# Changing an antibody Fv against a SET domain-containing protein

Our starting design is an antibody Fv with both chains resting on its target, a SET domain-containing protein from Pseudomonadota. Every structure and outcome here is a model prediction, not an experimental result.

Target: MSYRPLPAVVTIINSPIDGLGLFAIEDIPKGYELGISHVKDERFENGYVRTPLGGFYNHSDTPNLDAYKDGDVIRLKTIKDVLKGEELTGYYWLYSLTDI

Starting design: VH: DVQLQESGPSLVKPSQTLSLTCSVTGDSISGHHYSWIRKFPGNRLEYMGFVFNKRRKYYNPSLKSRISITRDTSKNQYYLDLNSVTTEDTATYYCANDGLDYWGQGTLVTVSA VL: DIVLTQSPATLSVTPGNSVSLSCRASQSIDILLHWYQQKSHESPRLLIKYADILESGIPSRFSGSGSGTDFTLSINSVETEDFGMYFCQQFKNGLITFGGGTKLEIK

Folding the sequences together gives this model.
């Protein structure tokens, strides 16, 4: 079994949100499991190390991804139908920054 | 796996400071923020705030002058201090994780003369 | 602040019947809404994420719908363990507020 950095349905390109972003290269149905975004590792400051998948999705107030805990990993799945060419974004719970 | 437990006094006099501790087991708090929420008599929930670090924090504006949330990563604990309490601060106090998907059992604090 | 208005305040139902609970936001929150259940003497339990995503371990008789300002929690064929309080919670811009709750009680 070999590790794949990104599922075949997505790619990394320039993002209007920030830097690089994760984009659909084909239509992706709601509920599609994209893979592992973070692996628990206490040697890291945040307690997690990011996979390539986890390193490239951006934050949005209109997310189409859910990042959910599954034991020692965080996984990404779609929570909306995503059209080819759309950016895949999540809501950052672990790094939410709301300055008042 | 992650467990949260609130502890502290169950009775506080008006004008005093309410101090509570949230103990976290099954995960390290260093990469997360934890929240305080309270439930009043009559079932109203109020989000109180969170602290991750000095730059990443939020306090509910209705509590801003009275609330302080701090943490000690070596003890894996979060702390709530609510100053100058009145009887209107009588509530069950909960801590919860960053996604609010794990809550402690809650601790009832009564503010009474 | 974004205000969440839940209705009805109390809903009486015979087990086996289906119910719907309403949550309305004072401004659009897209899908940034969670539903919680709280039974007597228990902590709140997350039921539904992002308006319609069922949390792991929650029975499939629970479902959510809506986006923008109007949201619904549905319970298909209410069971006796479902009685208690139900709260909606929004988190647009990281600012968390809760609805006033709906009490689901036996008729």
């Amino acid at each position: 079994m070999s590790y794949r950095p990104l599922p075949a349905v997505v790619t990394i390109i320039n993002s209007p949100i920030d830097g690089l972003g994760l984009f659909a290269i084909e239509d992706i149905p709601k509920g599609y499991e994209l893979g592992i975004s973070h692996v628990k590792d206490e040697r890291f400051e945040n307690g997690y190390v990011r996979t390539p998948l986890g390193g490239f999705y951006n934050h949005s107030d209109t997310p189409n991804l859910d990042a959910y805990k599954d034991g020692d990993v965080i996984r990404l799945k779609t929570i909306k139908d995503v059209l080819k060419g759309e950016e895949l974004t999540g809501y950052y719970w672990l790094y939410s920054l709301t300055d008042i | 796996d992650v467990q949260l437990q609130e502890s502290g006094p169950s009775l506080v006099k008006p004008s005093q400071t309410l101090s509570l501790t949230c103990s976290v087991t099954g995960d390290s708090i260093s990469g997360h923020h934890y929240s305080w929420i309270r439930k009043f008599p009559g079932n109203r929930l109020e989000y109180m705030g969170f602290v991750f670090n000095k730059r990443r924090k939020y306090y509910n504006p209705s509590l801003k002058s009275r609330i302080s949330i701090t943490r000690d990563t070596s003890k894996n604990q979060y702390y709530l201090d609510l100053n100058s309490v009145t009887t209107e601060d009588t509530a069950t106090y909960y801590c919860a994780n960053d996604g609010l998907d794990y809550w402690g059992q809650g601790t009832l604090v009564t503010v009474s003369a | 602040d974004i205000v969440l208005t839940q209705s009805p305040a109390t809903l009486s139902v015979t087990p086996g019947n289906s119910v719907s609970l309403s949550c309305r936001a004072s401004q659009s929150i897209d899908i940034l809404l969670h539903w919680y259940q709280q039974k007597s003497h228990e902590s709140p339990r997350l039921l539904i994420k992002y308006a319609d995503i069922l949390e792991s371990g929650i029975p499939s008789r629970f479902s959510g719908s809506g986006s923008g300002t109007d949201f619904t929690l549905s319970i298909n064929s209410v069971e006796t363990e479902d009685f208690g309080m139900y709260f909606c919670q929004q988190f647009k811009n990281g600012l968390i507020t809760f609805g006033g709750g709906t009490k689901l009680e036996i008729k």

Numbering runs sequentially along each chain, without an antibody scheme. The light chain covers target P63, I79 and Y91, with salt bridges to target K30, D66 and K80. The heavy chain reaches target K40, L94, L97 and I100. This design is our first running best.

## Light-chain D to S at position 30

We begin with D to S at light-chain position 30, where aspartate touches target T62 and forms a salt bridge with K80. The predicted verdict: destabilizing for binding. Serine only grazes target D61 and T62. Losing the charge pair probably outweighs new contacts from heavy-chain H32 to target Y48 and K69.

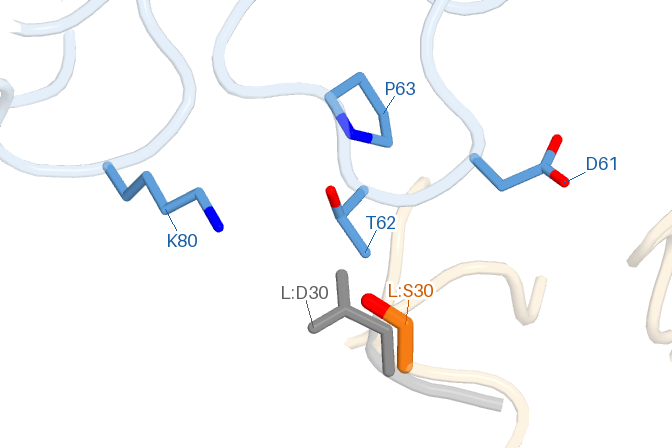
Light-chain D to S at position 30 near target T62 and K80, with the old side chain gray, the new one orange and target residues blue. Each close-up shows one of several predicted models, with close polar atoms joined by dashes; the discussion ignores those that don't recur across predictions.

## Heavy-chain R to Y at position 55, light-chain D to E at position 30

Now that aspartate becomes glutamate, while heavy-chain R55, which brushes target L97, becomes tyrosine. The pair may render the binder less potent than the running best. The tyrosine skims target D99. Glutamate keeps target T62 but misses K80, as does light-chain I31. Charge alone may not suffice without the right length, though either change could be responsible.

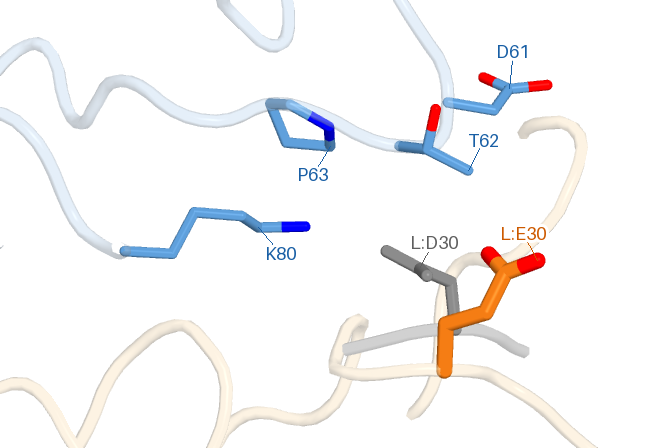
Light-chain D to E at position 30, with target T62 and K80.

## Light-chain L to F at position 32

Light-chain L32 nestles against target D61, P63 and Y91. If it becomes phenylalanine, binding is likely to be far poorer. No reliable pose emerges, and we can only infer that the rigid ring is too bulky here.

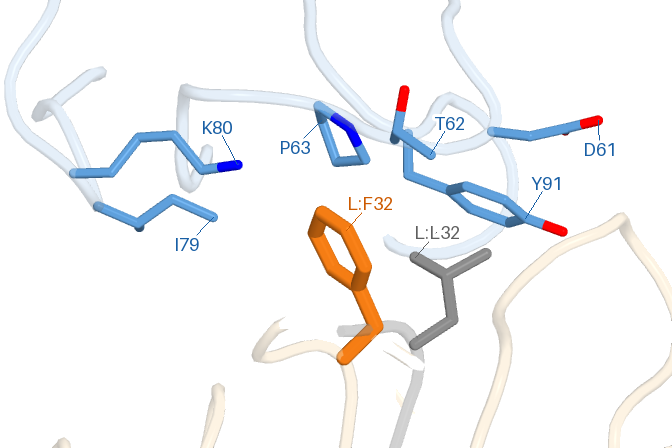
Light-chain L to F at position 32, with target D61, P63 and Y91.

## Light-chain D to N at position 52

Light-chain D52 forms a salt bridge with target K30. Following a change to asparagine, the binder is expected to bind less tightly. The amide hardly reaches K30, and light-chain Y50 loses target P63, although heavy-chain H33 gains target Y95. Since the shapes are similar, the missing charge is the likely cause.

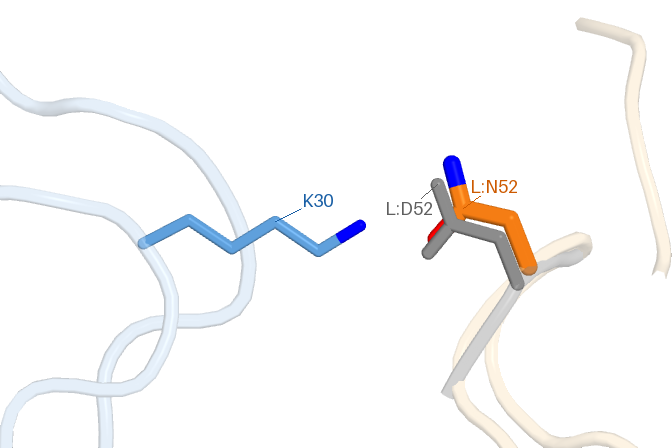
Light-chain D to N at position 52, with target K30.

## Light-chain I to V at position 53

Next door, light-chain I53 leans on target I79. Predicted binding after a change to valine is on par with the running best. Valine still reaches I79, so the extra carbon seems dispensable. As with any tie, we keep the running best.

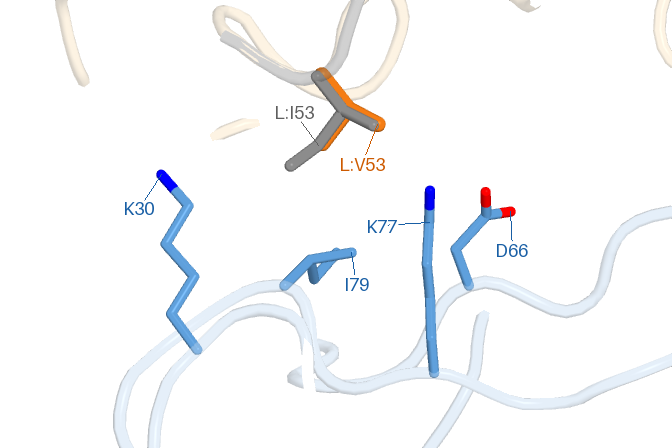
Light-chain I to V at position 53, with target K77 and I79.

## Heavy-chain K to I at position 57

This variant puts isoleucine at heavy-chain K57, which has no lasting target contact. The computed verdict: neutral for binding. Isoleucine finds no steady partner either. The pose shifts, adding a salt bridge from heavy-chain R56 to target D99 and a backbone hydrogen bond from light-chain N93 to target Y91, with no net benefit.

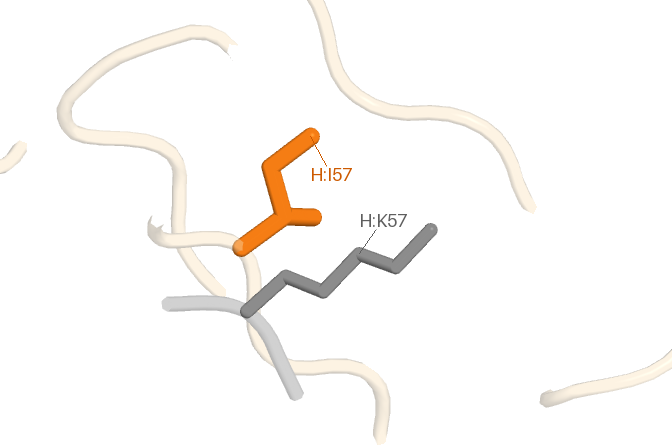
Heavy-chain K to I at position 57, with the old binder laid onto the new pose and no target residue close enough to draw.

## Heavy-chain H to P at position 33

Heavy-chain H33 lies just within reach of target W93 and L94. Changing it to proline may render the binder more potent than the running best. Proline settles against L94. Its compact, nonpolar ring plausibly suits this hydrophobic helical patch, and may also steady the loop. We carry this variant forward as the running best.

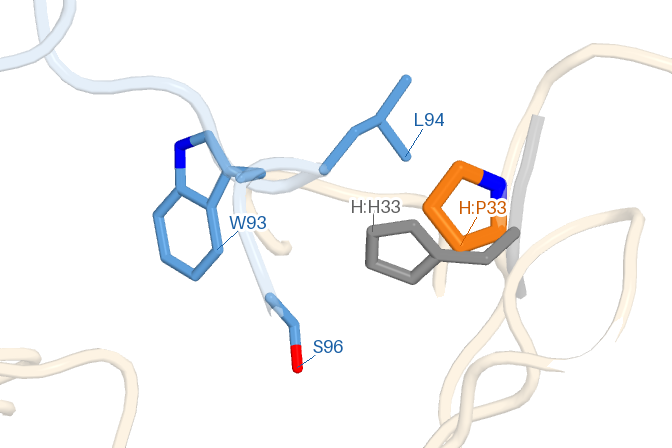
Heavy-chain H to P at position 33, with target W93 and L94.

## Light-chain G to L at position 94

Light-chain G94 makes a backbone hydrogen bond to target Y91. If we substitute leucine, binding is likely to be much poorer. Leucine meets target L94, but the bond is lost, and one appears from light-chain K92 to Y91. Perhaps the loop needs glycine's backbone freedom, or has little room for a side chain.

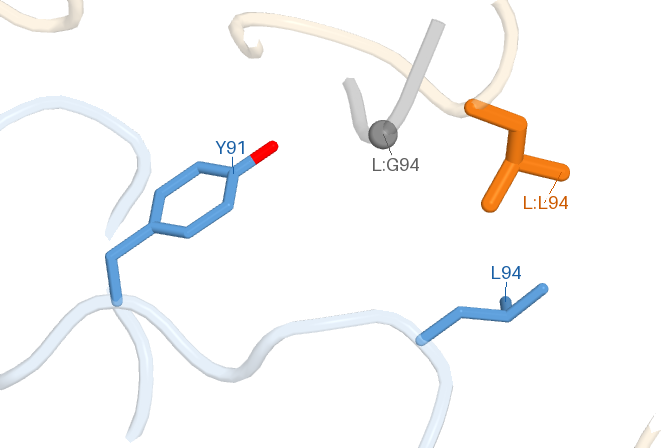
Light-chain G to L at position 94, with target Y91 and L94.

## Heavy-chain S to F at position 30 and D to E at position 98

Heavy-chain S30 grazes target E45 and N46, and heavy-chain D98 grazes target W93. Following changes to phenylalanine and glutamate respectively, the binder should bind about as tightly as the running best. Phenylalanine rests on target E45, and glutamate on W93 and Y95. These contacts don't explain the tie, and we keep neither change.

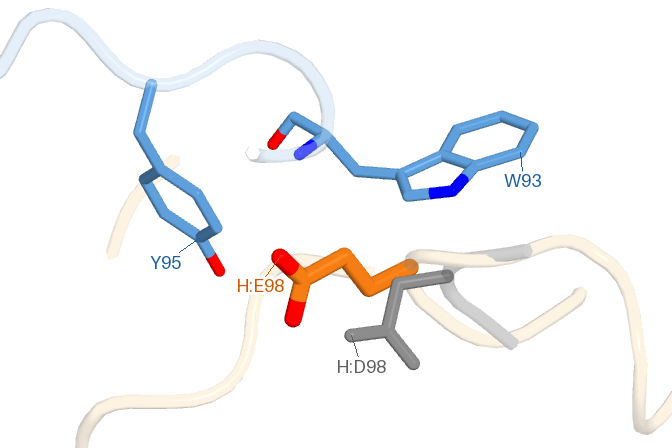
Heavy-chain D to E at position 98, with target W93 and Y95.

## Light-chain L to R at position 32 and I to R at position 53

Here arginines replace light-chain L32, against target D61, P63 and Y91, and light-chain I53, against target I79. Modelled binding is far worse than that of the running best, with no trustworthy pose. Long, charged side chains probably suit these largely nonpolar contacts badly, but we cannot divide the blame.

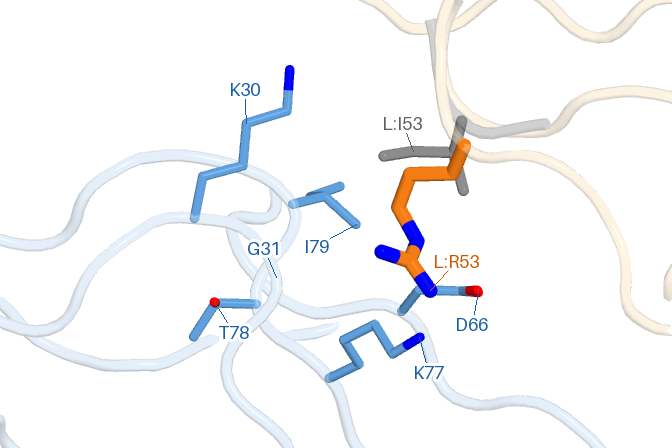
Light-chain I to R at position 53, with target K30, K77 and I79.

## Heavy-chain G to N at position 31, light-chain Y to M at position 50

Heavy-chain G31, which skims target N46, becomes asparagine, and light-chain Y50, lying against target D66 and I79, becomes methionine. The predicted verdict: strongly destabilizing for binding. The complex cannot be placed with confidence. Losing the flat aromatic ring, the flexible glycine, or both could be the cause.

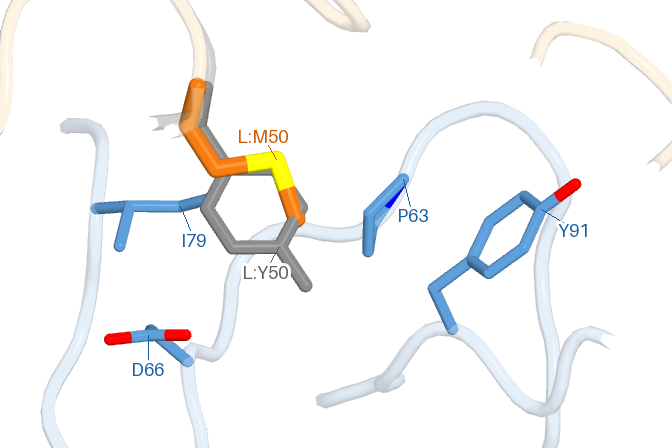
Light-chain Y to M at position 50, with target D66 and I79.

## Heavy-chain D to E at position 98

Now we take D to E alone at heavy-chain position 98, where aspartate brushes target W93. This may leave the binder about as potent as the running best. Glutamate lies more fully against W93, but an acid beside an aromatic ring apparently adds little. Aspartate stays.

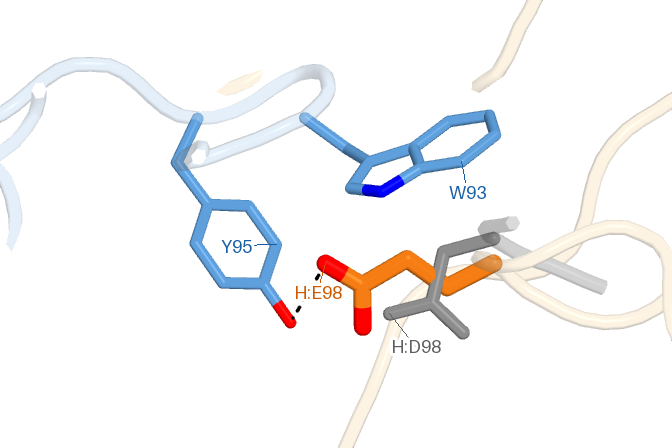
Heavy-chain D to E at position 98, beside target W93 and Y95.

## Heavy-chain Y to F at position 59, light-chain N to Y at position 93

Heavy-chain Y59 has no steady target partner, and light-chain N93 lightly touches target D61 and Y91. If they become phenylalanine and tyrosine respectively, binding is likely to be poorer. The phenylalanine stays clear of the target, and the tyrosine meets D61. Heavy-chain D27 loses its salt bridge to target K40, which may matter, though neither change is isolated.

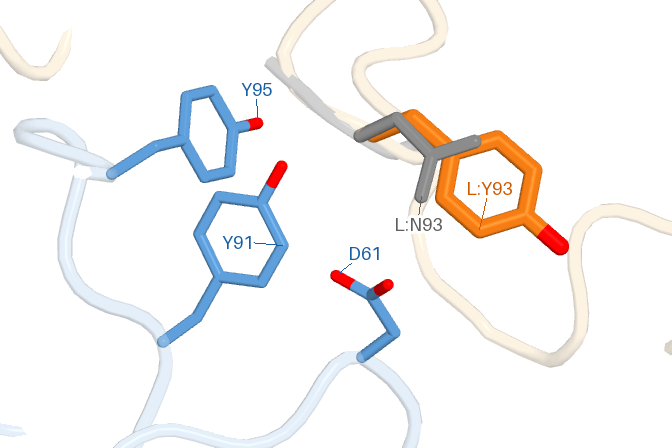
Light-chain N to Y at position 93, with target D61 and Y91.

## Heavy-chain S to F at position 30 and H to D at position 32

Phenylalanine again replaces heavy-chain S30, near target E45 and N46, while aspartate replaces heavy-chain H32, now resting on target Y48. Following both changes, the binder is predicted to bind more tightly, and this becomes the running best.

F30 spreads over target E42, E45 and G47. D32 forms salt bridges with target K40 and K69, and both touches and hydrogen-bonds to Y48. Heavy-chain S28 gains a backbone hydrogen bond to target K40, and heavy-chain F50 reaches target W93. Against that, heavy-chain D27 nears the like-charged target D72, light-chain L32 loses target D61, and light-chain F91 loses target W93. An acid between lysines is an appealing explanation, but the credit belongs to the pair.

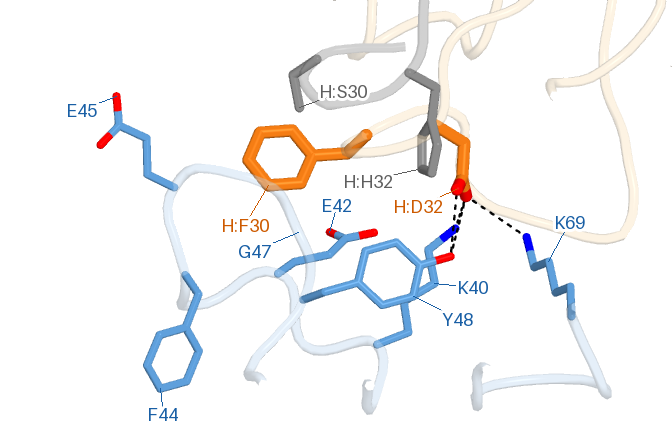
Heavy-chain H to D at position 32 and S to F at position 30, with target K40, E42, E45, Y48 and K69.

## Light-chain N to K at position 93

Light-chain N93 now makes a backbone hydrogen bond to target Y91. Expected binding after a change to lysine is on par with the running best. The bond survives, presumably because it does not use the side chain. We keep asparagine.

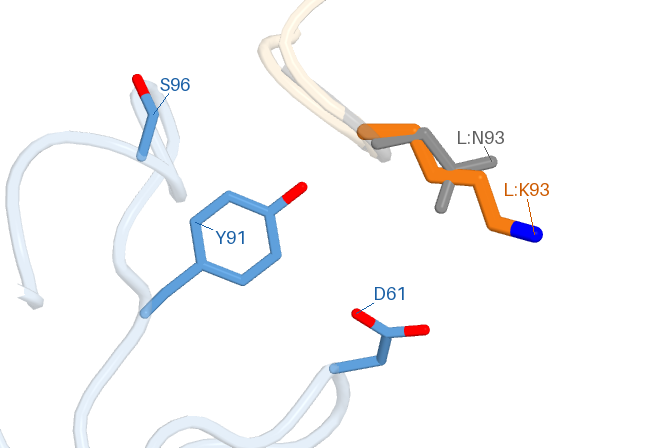
Light-chain N to K at position 93, with target D61 and Y91.

## Heavy-chain S to N at position 28, light-chain Y to F at position 50

Heavy-chain S28, hydrogen-bonded to target E42 and through the backbone to K40, becomes asparagine. Light-chain Y50, against target D66 and I79, becomes phenylalanine. The computed verdict: destabilizing for binding. Both keep their contacts, and asparagine also presses against E42, but heavy-chain F50 loses target W93. That loss or the missing tyrosine hydroxyl might matter; the contacts leave it unclear.

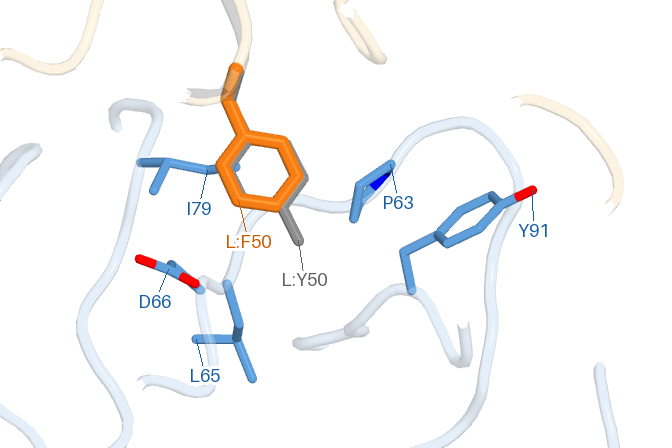
Light-chain Y to F at position 50, with target D66 and I79.

## Light-chain I to T at position 53

We return to light-chain I53, on target I79. Threonine here may leave the binder about as potent as the running best. It holds the contact, and light-chain K49 settles against target D66. As with valine, a smaller branched side chain seems sufficient. Isoleucine stays.

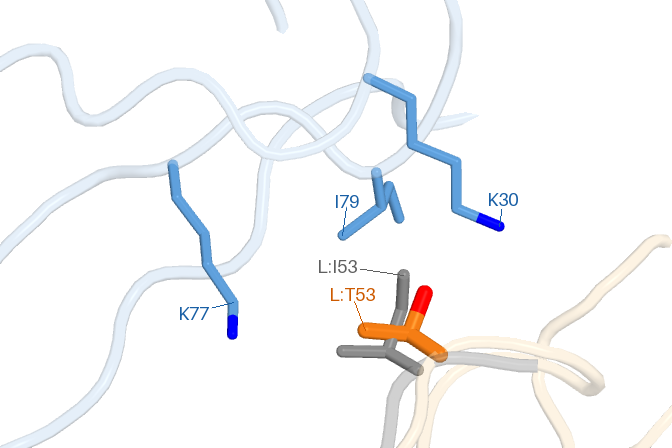
Light-chain I to T at position 53, with target K77 and I79.

## Heavy-chain D to S at position 32, light-chain I to Y at position 31

Heavy-chain D32 engages target K40, Y48 and K69, and light-chain I31 rests on target I79 and K80. If they become serine and tyrosine respectively, binding is likely to be poorer. Serine only grazes Y48 and K69. Tyrosine leaves I79, lies against target T62, P63 and K80, and hydrogen-bonds to the backbone of T62 and P63. Heavy-chain S28 loses its bond to target K40, while heavy-chain D27 no longer crowds target D72. The lost salt bridges plausibly dominate, though tyrosine may share the blame.

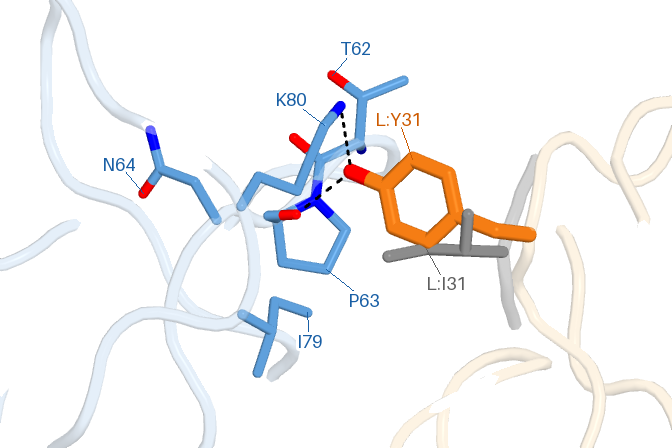
Light-chain I to Y at position 31, with target T62, P63, I79 and K80.

## What this target wants from a binder

The overall best carries three heavy-chain changes: S to F at position 30, H to D at position 32 and H to P at position 33. It is predicted to bind far better than the start, with moderate confidence in its interface.

Final design: VH: DVQLQESGPSLVKPSQTLSLTCSVTGDSIFGDPYSWIRKFPGNRLEYMGFVFNKRRKYYNPSLKSRISITRDTSKNQYYLDLNSVTTEDTATYYCANDGLDYWGQGTLVTVSA VL: DIVLTQSPATLSVTPGNSVSLSCRASQSIDILLHWYQQKSHESPRLLIKYADILESGIPSRFSGSGSGTDFTLSINSVETEDFGMYFCQQFKNGLITFGGGTKLEIK

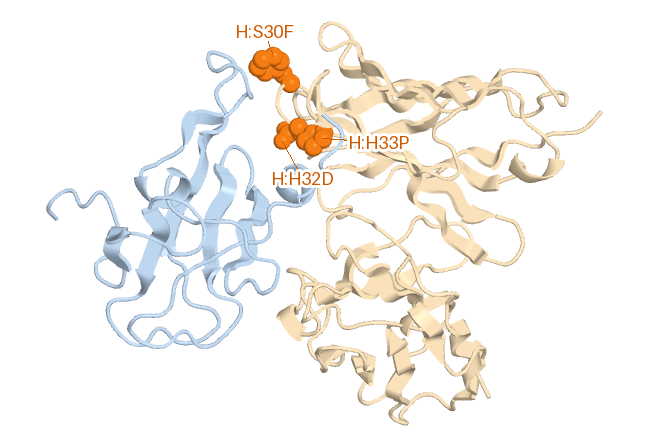
The whole final complex, with the target pale blue, the binder pale orange and side chains that differ from the start as orange spheres.

The predictions favor well-placed aspartates facing the target's lysines: light-chain D30 at K80, light-chain D52 at K30, and heavy-chain D32, alongside D27, at K40 and K69. They favor heavy-chain P33 against target L94 and, paired with D32, heavy-chain F30 over the target loop around E45.

On the light chain, they favor keeping L32 against target P63 and Y91, G94 with its backbone bond to Y91, and, less certainly, Y50 against target D66 and I79. Light-chain position 53 tolerates valine or threonine, and position 93 tolerates lysine.

They disfavor removing those light-chain charges or adding bulk at light-chain positions 32 and 94. Extra contact alone does not promise better predicted binding; the side chain has to suit the patch it meets.